# Designing a minibinder against the lysine-rich helices of OsmC

A lone tyrosine marked one edge of this site on osmotically inducible protein OsmC from Bacillota. It was the only aromatic residue in a mostly helical patch, where a methionine and a valine lay among many lysines. The binder was an 83-residue helical miniprotein.

Target sequence, possibly a single domain: MGQKVQAEVVFGNKFEGELLLKEGSISIGMKPHQTSPYRLLQGALVSCFHSTFMDVMEKKRKTFEGVSYVTEGEKRDEVPATLKTLHMNIVVKGASDEKAVMKSFEMAAKYCSVFQTISHVAEITYNVTFE

Starting binder: PLFRLKASSREEAVRAAVRQMELMYGMPDFDRKARIVLKRYLGDDAYVDSLSEEQAADLFSDLLDEVKEDPDVAVRVFEILNQ

In silico complex, binder last:
Amino acid sequence: MGQKVQAEVVFGNKFEGELLLKEGSISIGMKPHQTSPYRLLQGALVSCFHSTFMDVMEKKRKTFEGVSYVTEGEKRDEVPATLKTLHMNIVVKGASDEKAVMKSFEMAAKYCSVFQTISHVAEITYNVTFE
Amino acid sequence: PLFRLKASSREEAVRAAVRQMELMYGMPDFDRKARIVLKRYLGDDAYVDSLSEEQAADLFSDLLDEVKEDPDVAVRVFEILNQ
Repeated sequence: MGQKVQAEVVFGNKFEGELLLKEGSISIGMKPHQTSPYRLLQGALVSCFHSTFMDVMEKKRKTFEGVSYVTEGEKRDEVPATLKTLHMNIVVKGASDEKAVMKSFEMAAKYCSVFQTISHVAEITYNVTFE
Repeated sequence: PLFRLKASSREEAVRAAVRQMELMYGMPDFDRKARIVLKRYLGDDAYVDSLSEEQAADLFSDLLDEVKEDPDVAVRVFEILNQ
């Protein structure tokens, strides 16, 4: 039996709501401090991808000082406009071993569950820059 | 046995070896299992025991590269993973 996953999201009578956390929430809506459906989708991808990347790097005993992600998506020109592509621009600061970083991202692409989930509908690509 | 892998062809055994070695990175006992694979492949337990965790991980990564590039190495490692 596969692991079950759950989320609780509540709205009132307008597009303004909360994704509930154990403590607090993530605000959803049209205001500047609120997130959107596609920001949540892209955030989920990056979070899962980075977590898997970190696990592999730890097992390799390789280090880095920081990683940042800028994602860009393109929807299909149809109705509904489903996601066609997602690209991650990745900057890794202070890598102890750049080859290990690249291999760890390759592993993350293969084994991150959210990455693989989204890849059923969208082509996911990424590039890595070292600083 | 370290793992119980199945393959009905040489090509399946090659793919299974790569996949299983990659899956090891997600396991909490990676260092212990990696050293078992290295010992079985190299036949020199004392040498493998002398390695730091980083050195063992580097050597395991090198072996995985060889498994990906050489089907004969991959089949041998497939057998090692099932010992």

Every structure and every statement about binding here came from computation rather than measurement.

That tyrosine was target Y111. Binder helix 1 lay against it and against target V56 and M107, while binder helix 4 faced target K60, R61, K62 and K103. Each design added a pair of mutations to the best binder so far, called the reference. Mutations always refer to the binder.

## Helix 1 and the acidic face of helix 4

The first design was Y25E+E54D. Binder Y25 had rested on target V56, K60 and M107, with a backbone hydrogen bond to K59, and binder E54 had lain along target R61 and formed a salt bridge with K62. The design ranked lower than the starting binder and could not be placed reliably on the target. Burying a carboxylate where a ring had been was probably costly, and the shorter aspartate may have struggled to reach its partner.

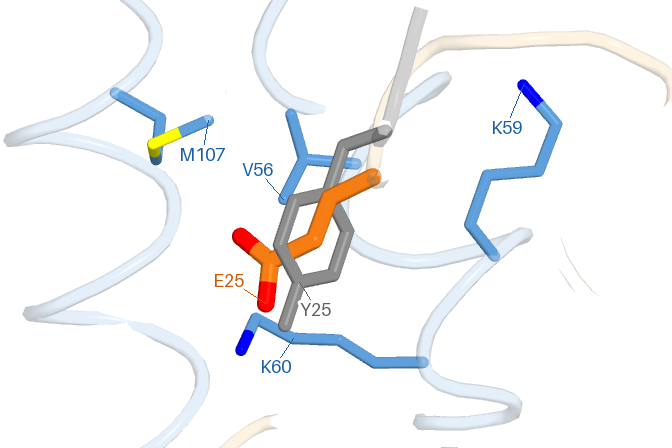
Y25E laid onto the earlier pose near target V56, K59, K60 and M107, with the old side chain gray, the new one orange and target residues blue. The close-ups each come from a single predicted structure, whose polar contacts are dashed; a bond that most other predictions lack is treated as absent in the text.

R19K+E54L changed binder R19, which only grazed target Y111, and again replaced the glutamate beside target R61 and K62. The result was a poorer predicted binder with an uncertain binding mode. Leucine could not form a salt bridge, which offered one explanation, although the lysine may also have contributed.

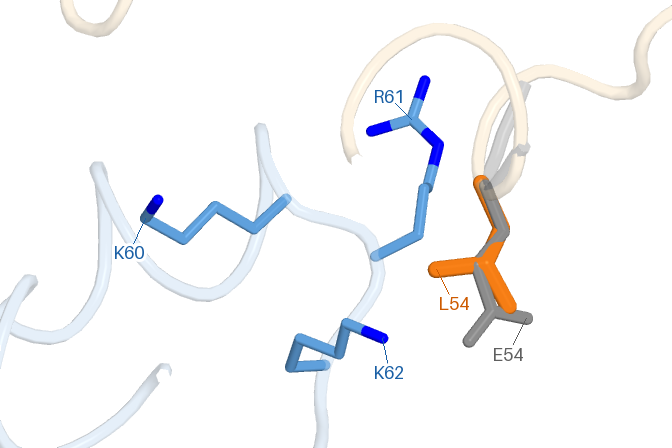
E54L overlaid on the earlier pose, beside target K60, R61 and K62.

In S61D+R76K, binder S61 had been just within reach of target K60 and K103, while binder R76 on helix 5 had no lasting target contact. The pair was computed to be favorable and became the reference. Binder D61 formed salt bridges with both lysines, and K76 stayed clear of the target. An acid between positive charges was the likelier source of the gain, though it was never tested alone.

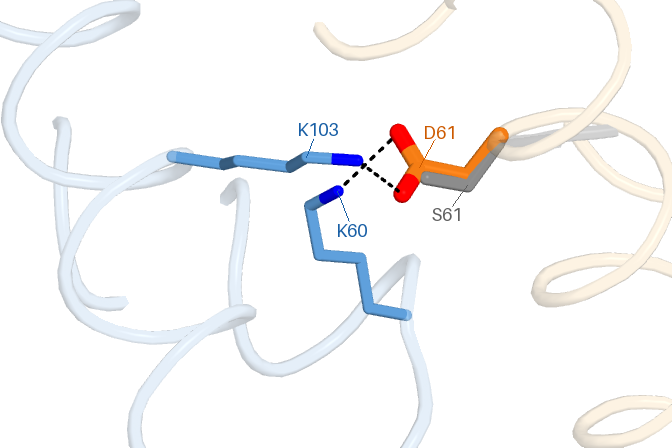
S61D with target K60 and K103.

## The Y111 edge and the surrounding charges

E22Q+Y25A altered both binder Y25 and its neighbor E22. That glutamate had leaned on target M107 and Y111, hydrogen-bonded to Y111 and paired with K110. The design ranked far lower, and no dependable complex emerged. Glutamine kept the shape but dropped the charge, and alanine removed the ring, so polar and nonpolar contacts probably suffered together.

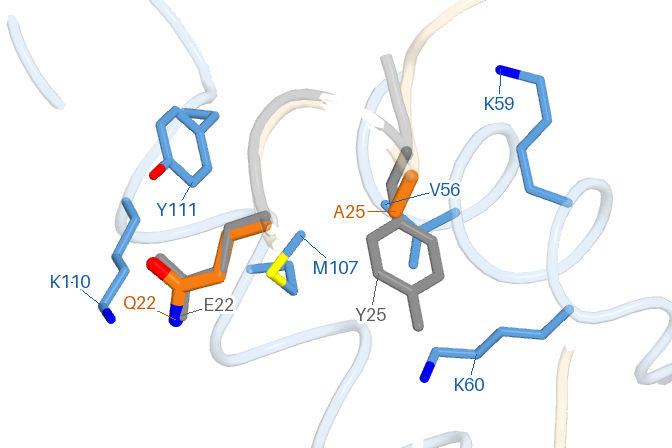
Y25A and E22Q superimposed on the earlier pose, with target V56, K59, K60, M107, K110 and Y111.

E53H+D58E concerned helix 4, where binder E53 had stacked and formed a salt bridge with target R61, and binder D58 had paired with target K62. The predictions found this combination unfavorable. H53 still touched the arginine but lost the ion pair, while E58 gave up K62 and came close to target D97. Binder Y25 gained packing against target K59, evidently without compensating. The longer acid seemed to have carried its charge toward a repelling neighbor.

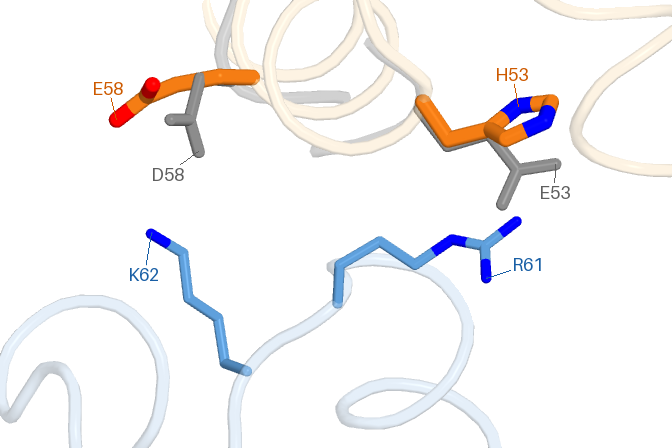
E53H and D58E next to target R61 and K62.

E22V+D58Q removed the binder acids that paired with target K110 and K62. It was a much poorer predicted binder, with no trustworthy placement. Neither replacement could form a salt bridge, and valine also lacked any group to hydrogen-bond with target Y111.

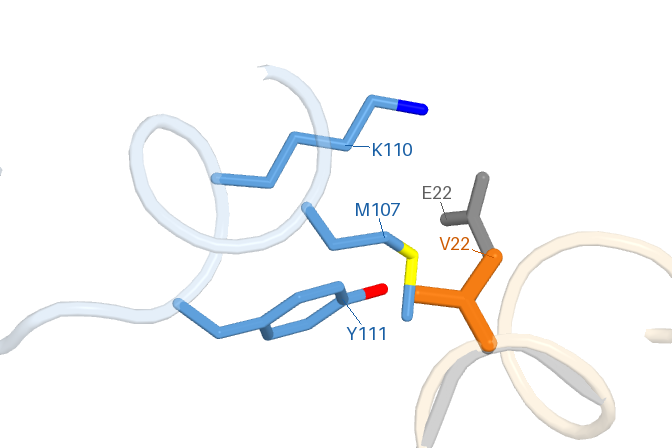
E22V mapped onto the earlier pose, facing target M107, K110 and Y111.

L23F+F30W enlarged binder L23, which sat against target Y111, and binder F30, which lay on target K59 from helix 2. These mutations were predicted to be severely damaging, and the binding mode was left unresolved. The bigger rings may have crowded the interface or the binder's own helices, but no reliable contacts were available to show it.

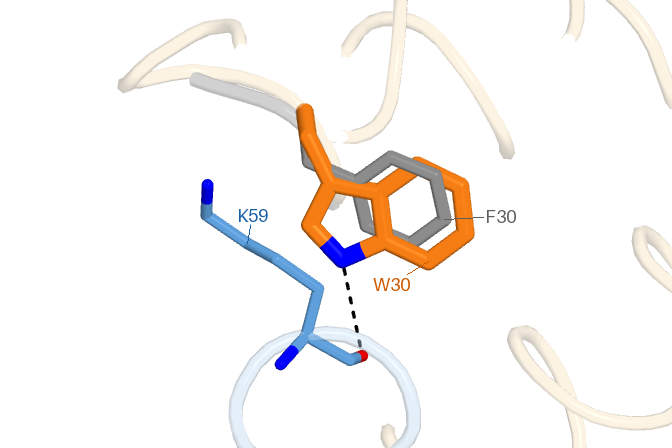
F30W beside target K59.

E22T+F30L shortened both the binder glutamate at target K110 and Y111 and the ring on target K59. This design ranked well below the reference and did not settle convincingly on the target. Threonine offered a hydroxyl but no charge, and leucine may have been a poorer platform for the lysine's hydrocarbon stem.

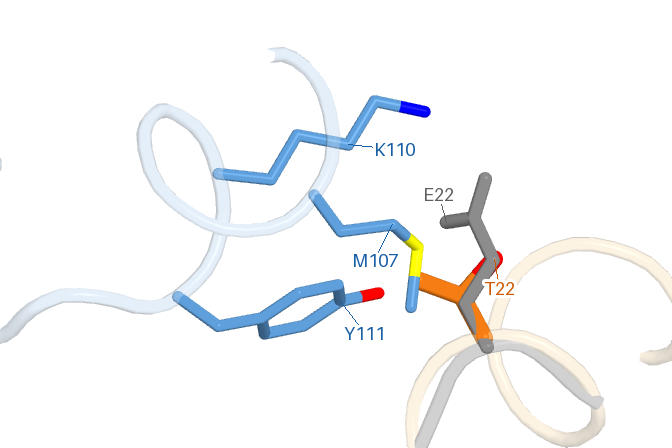
E22T laid onto the earlier pose near target M107, K110 and Y111.

E22Q+D65Q replaced acids with amides, at the partner of target K110 and at binder D65, which had formed a salt bridge with target K103. The computed effect was strongly unfavorable, with no credible arrangement of the complex. Amides can hydrogen-bond, so the result suggested that charge itself mattered at one or both positions.

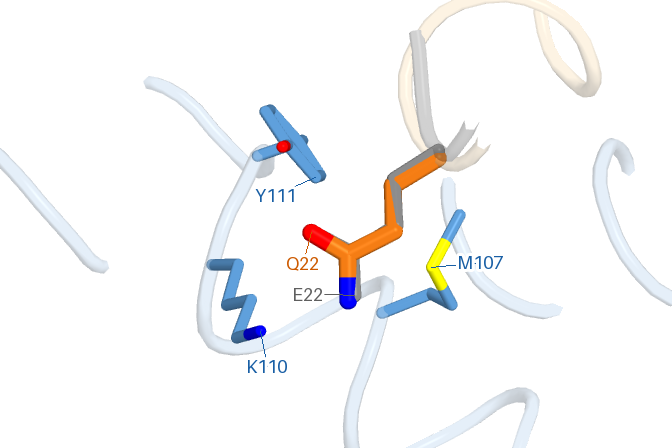
E22Q overlaid on the earlier pose, with target M107, K110 and Y111.

## Around target V56 and K59

G26F+K33L introduced hydrophobic side chains at binder G26, which only brushed target D55 and K59, and at binder K33, which made no steady target contact. The design ranked far higher and replaced the reference. F26 nestled against target T52, D55, V56, M107 and Y111, and binder D31 gained a salt bridge with target R61. The ring appeared to fill space that glycine had left empty over the site's most hydrophobic surface. L33 remained off the interface, but an effect through the binder's fold could not be excluded.

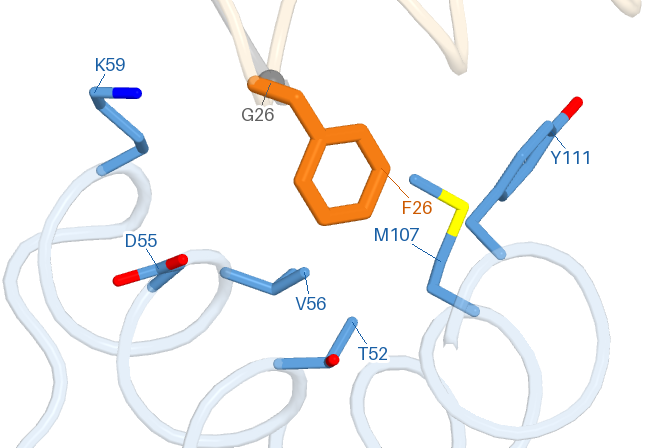
G26F among target T52, D55, V56, K59, M107 and Y111.

M27Q+K68F changed binder M27, a loop residue with a backbone hydrogen bond to target K59, and binder K68, which lightly touched target E106. A poorer predicted binder resulted. Q27 kept the backbone bond, and F68 merely skimmed target K110. These small contact changes did not explain the decline.

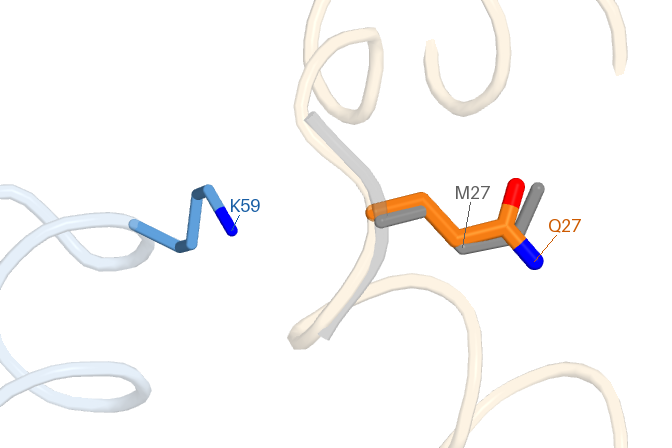
M27Q next to target K59.

Next came Y25Q+E53Y. In this reference, binder Y25 lay on target K59, K60 and M107 and kept its backbone bond to K59, while binder E53 rested on target R61. The pair was predicted to be highly damaging. Q25 still touched K60 and M107 and hydrogen-bonded to K60, and Y53 stayed on R61 while bonding to the K59 backbone.

The surrounding network shifted, however. The backbone bonds from binder positions 25 and 27 to target K59 disappeared, as did the salt bridges of binder D31 and E54. Binder D58 approached the like charge of target D97, although binder D62 found target K99. The new polar contacts apparently could not make up for the disturbed fit.

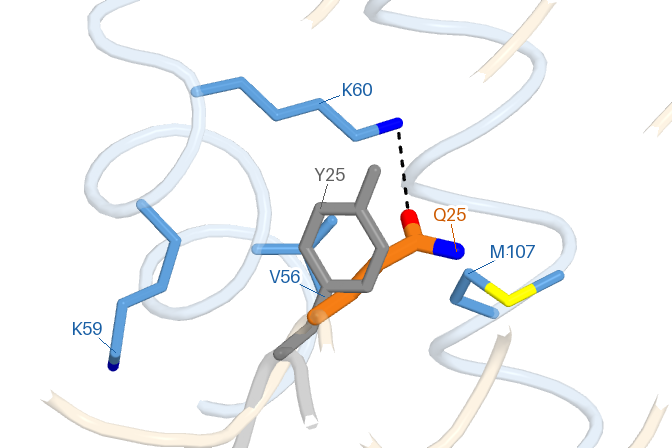
Y25Q with target V56, K59, K60 and M107.

F30K+E54P replaced the binder ring on target K59 and the glutamate at target R61 and K62. It ranked lower. K30 touched K59 and hydrogen-bonded to its backbone, and P54 kept contact with R61, but the salt bridge from position 54 was gone. Binder Y25 and M27 also lost their backbone bonds to K59. Placing lysine beside lysine, or proline in a helix, could have nudged the binder out of position.

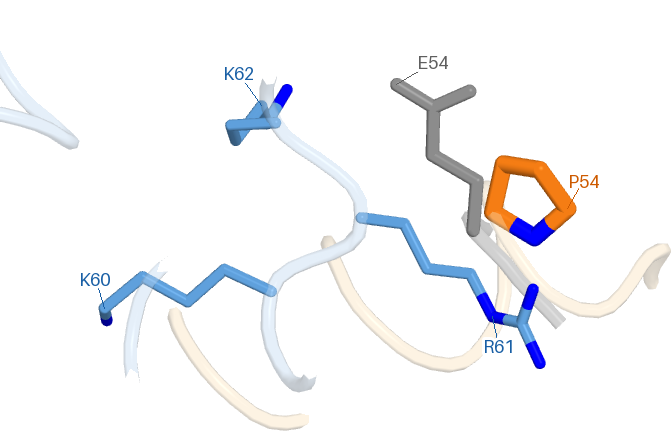
E54P beside target K60, R61 and K62.

## The outer helices and the M107 patch

Y47K+E79D involved binder helices 3 and 5, where neither original residue had a persistent target contact. The pair was predicted to be advantageous and was carried forward as the reference. Neither new side chain engaged the target, so the contacts gave no reason for the gain. An effect on the binder's own structure was possible.

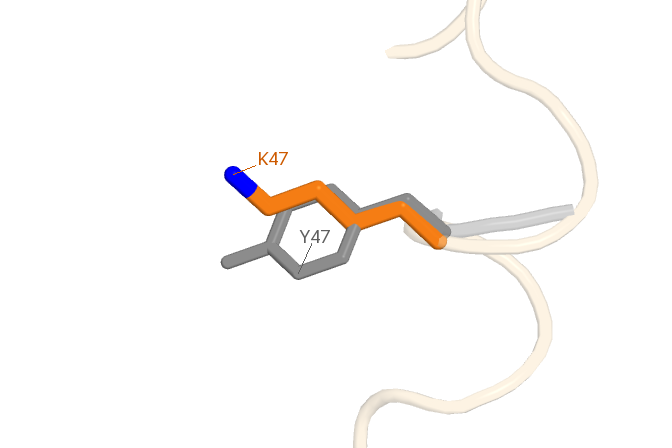
Y47K, with no target residue close enough to be drawn.

E22W+Y25F returned to helix 1, where binder E22 contacted target M107, K110 and Y111, and binder Y25 contacted target K59, K60 and M107. This design ranked much lower. W22 covered the same residues but lost the salt bridge and the hydrogen bond, while F25 kept its backbone bond and its packing on K60 and M107.

Binder R19, D61 and K68 gained polar contacts with target Y111, K103 and E106, respectively, and binder A57 left target K60. Losing the carboxylate seemed the likeliest cause, though removal of the tyrosine hydroxyl was not tested separately.

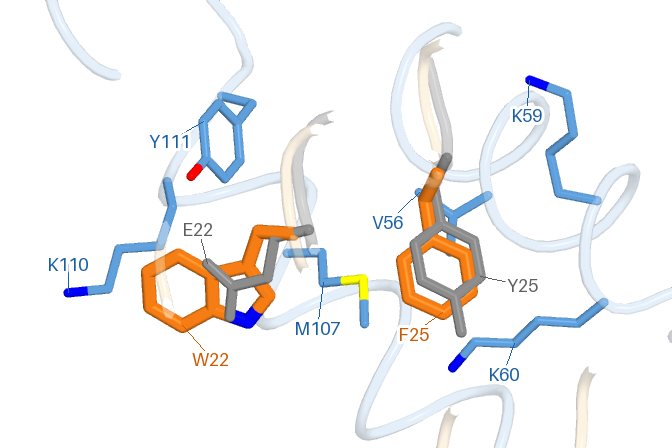
Y25F and E22W with target V56, K59, K60, M107, K110 and Y111.

E22D+Y25W shortened the same acid at target K110 and Y111 and enlarged the ring over target M107. The pair was predicted to be tolerated, ranking about level with the reference, and was not adopted. D22 preserved the salt bridge and hydrogen bond, and W25 kept the tyrosine's contacts while reaching target V56. Binder E54 added packing on target K62, whereas binder F26 and A57 lost touch with target D55 and K60, respectively. Keeping an acid and a large ring probably preserved the essential chemistry.

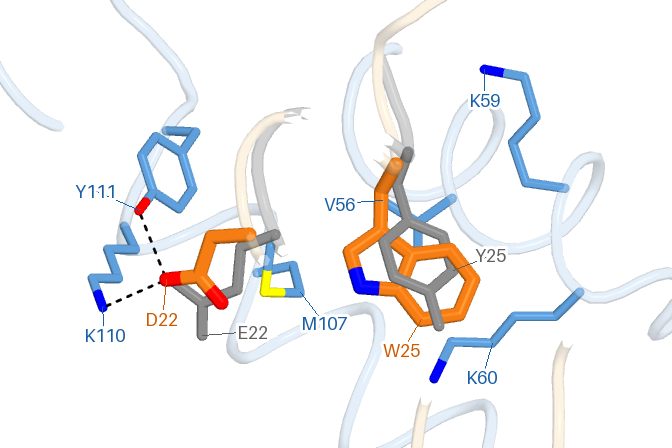
Y25W and E22D against target V56, K59, K60, M107, K110 and Y111.

E22L+D58Y put uncharged, greasier residues in place of the binder acids paired with target K110 and K62. It was computed to be very unfavorable, and its position on the target was uncertain. As in the other designs that neutralized position 22, lost charge pairing was a plausible cause.

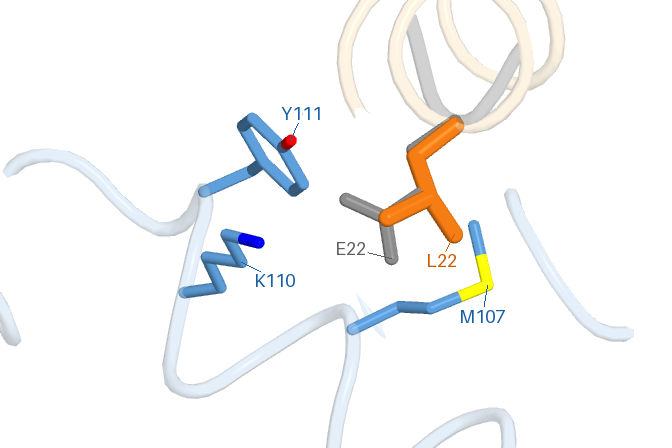
E22L superimposed on the earlier pose near target M107, K110 and Y111.

## The interface as a whole

The best design carried G26F+K33L+Y47K+S61D+R76K+E79D. It ranked far higher than the start and had a confidently predicted interface.

Final binder: PLFRLKASSREEAVRAAVRQMELMYFMPDFDRLARIVLKRYLGDDAKVDSLSEEQAADLFDDLLDEVKEDPDVAVKVFDILNQ

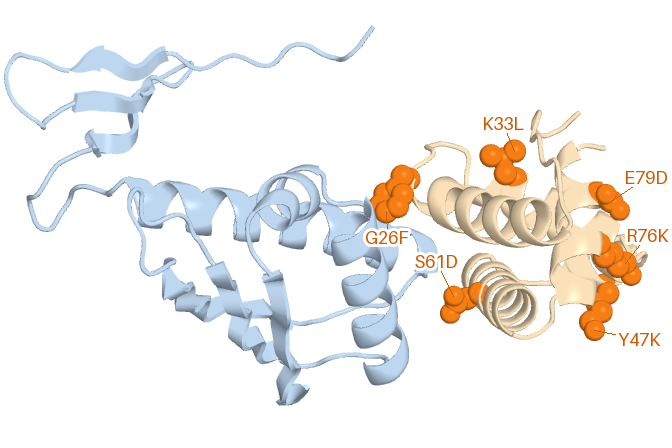
The final complex, with the target pale blue, the binder pale orange and side chains differing from the start as orange spheres.

Because mutations came in pairs, preferences at single positions remained inferences. The predictions favored an aromatic center, with binder F26 over target T52, V56, M107 and Y111, and tyrosine or tryptophan at binder position 25. Binder L23 and F30 flanked it, and the backbone at binder positions 25 and 27 held target K59.

Around that center, the predictions favored acids. Binder position 22 did best with glutamate or aspartate facing target K110 and Y111. Binder E54 and D58 met target K62, binder D31 and E53 lay by target R61, binder D61 bridged target K60 and K103, and binder D65 also paired with K103.

The predictions argued against neutralizing these acids, especially at binder position 22, and against changing their length at 54 or 58, the latter being near target D97. They also disfavored small or nonaromatic polar residues at 25, extra bulk at 23 and 30 together, and replacing the phenylalanine at 30.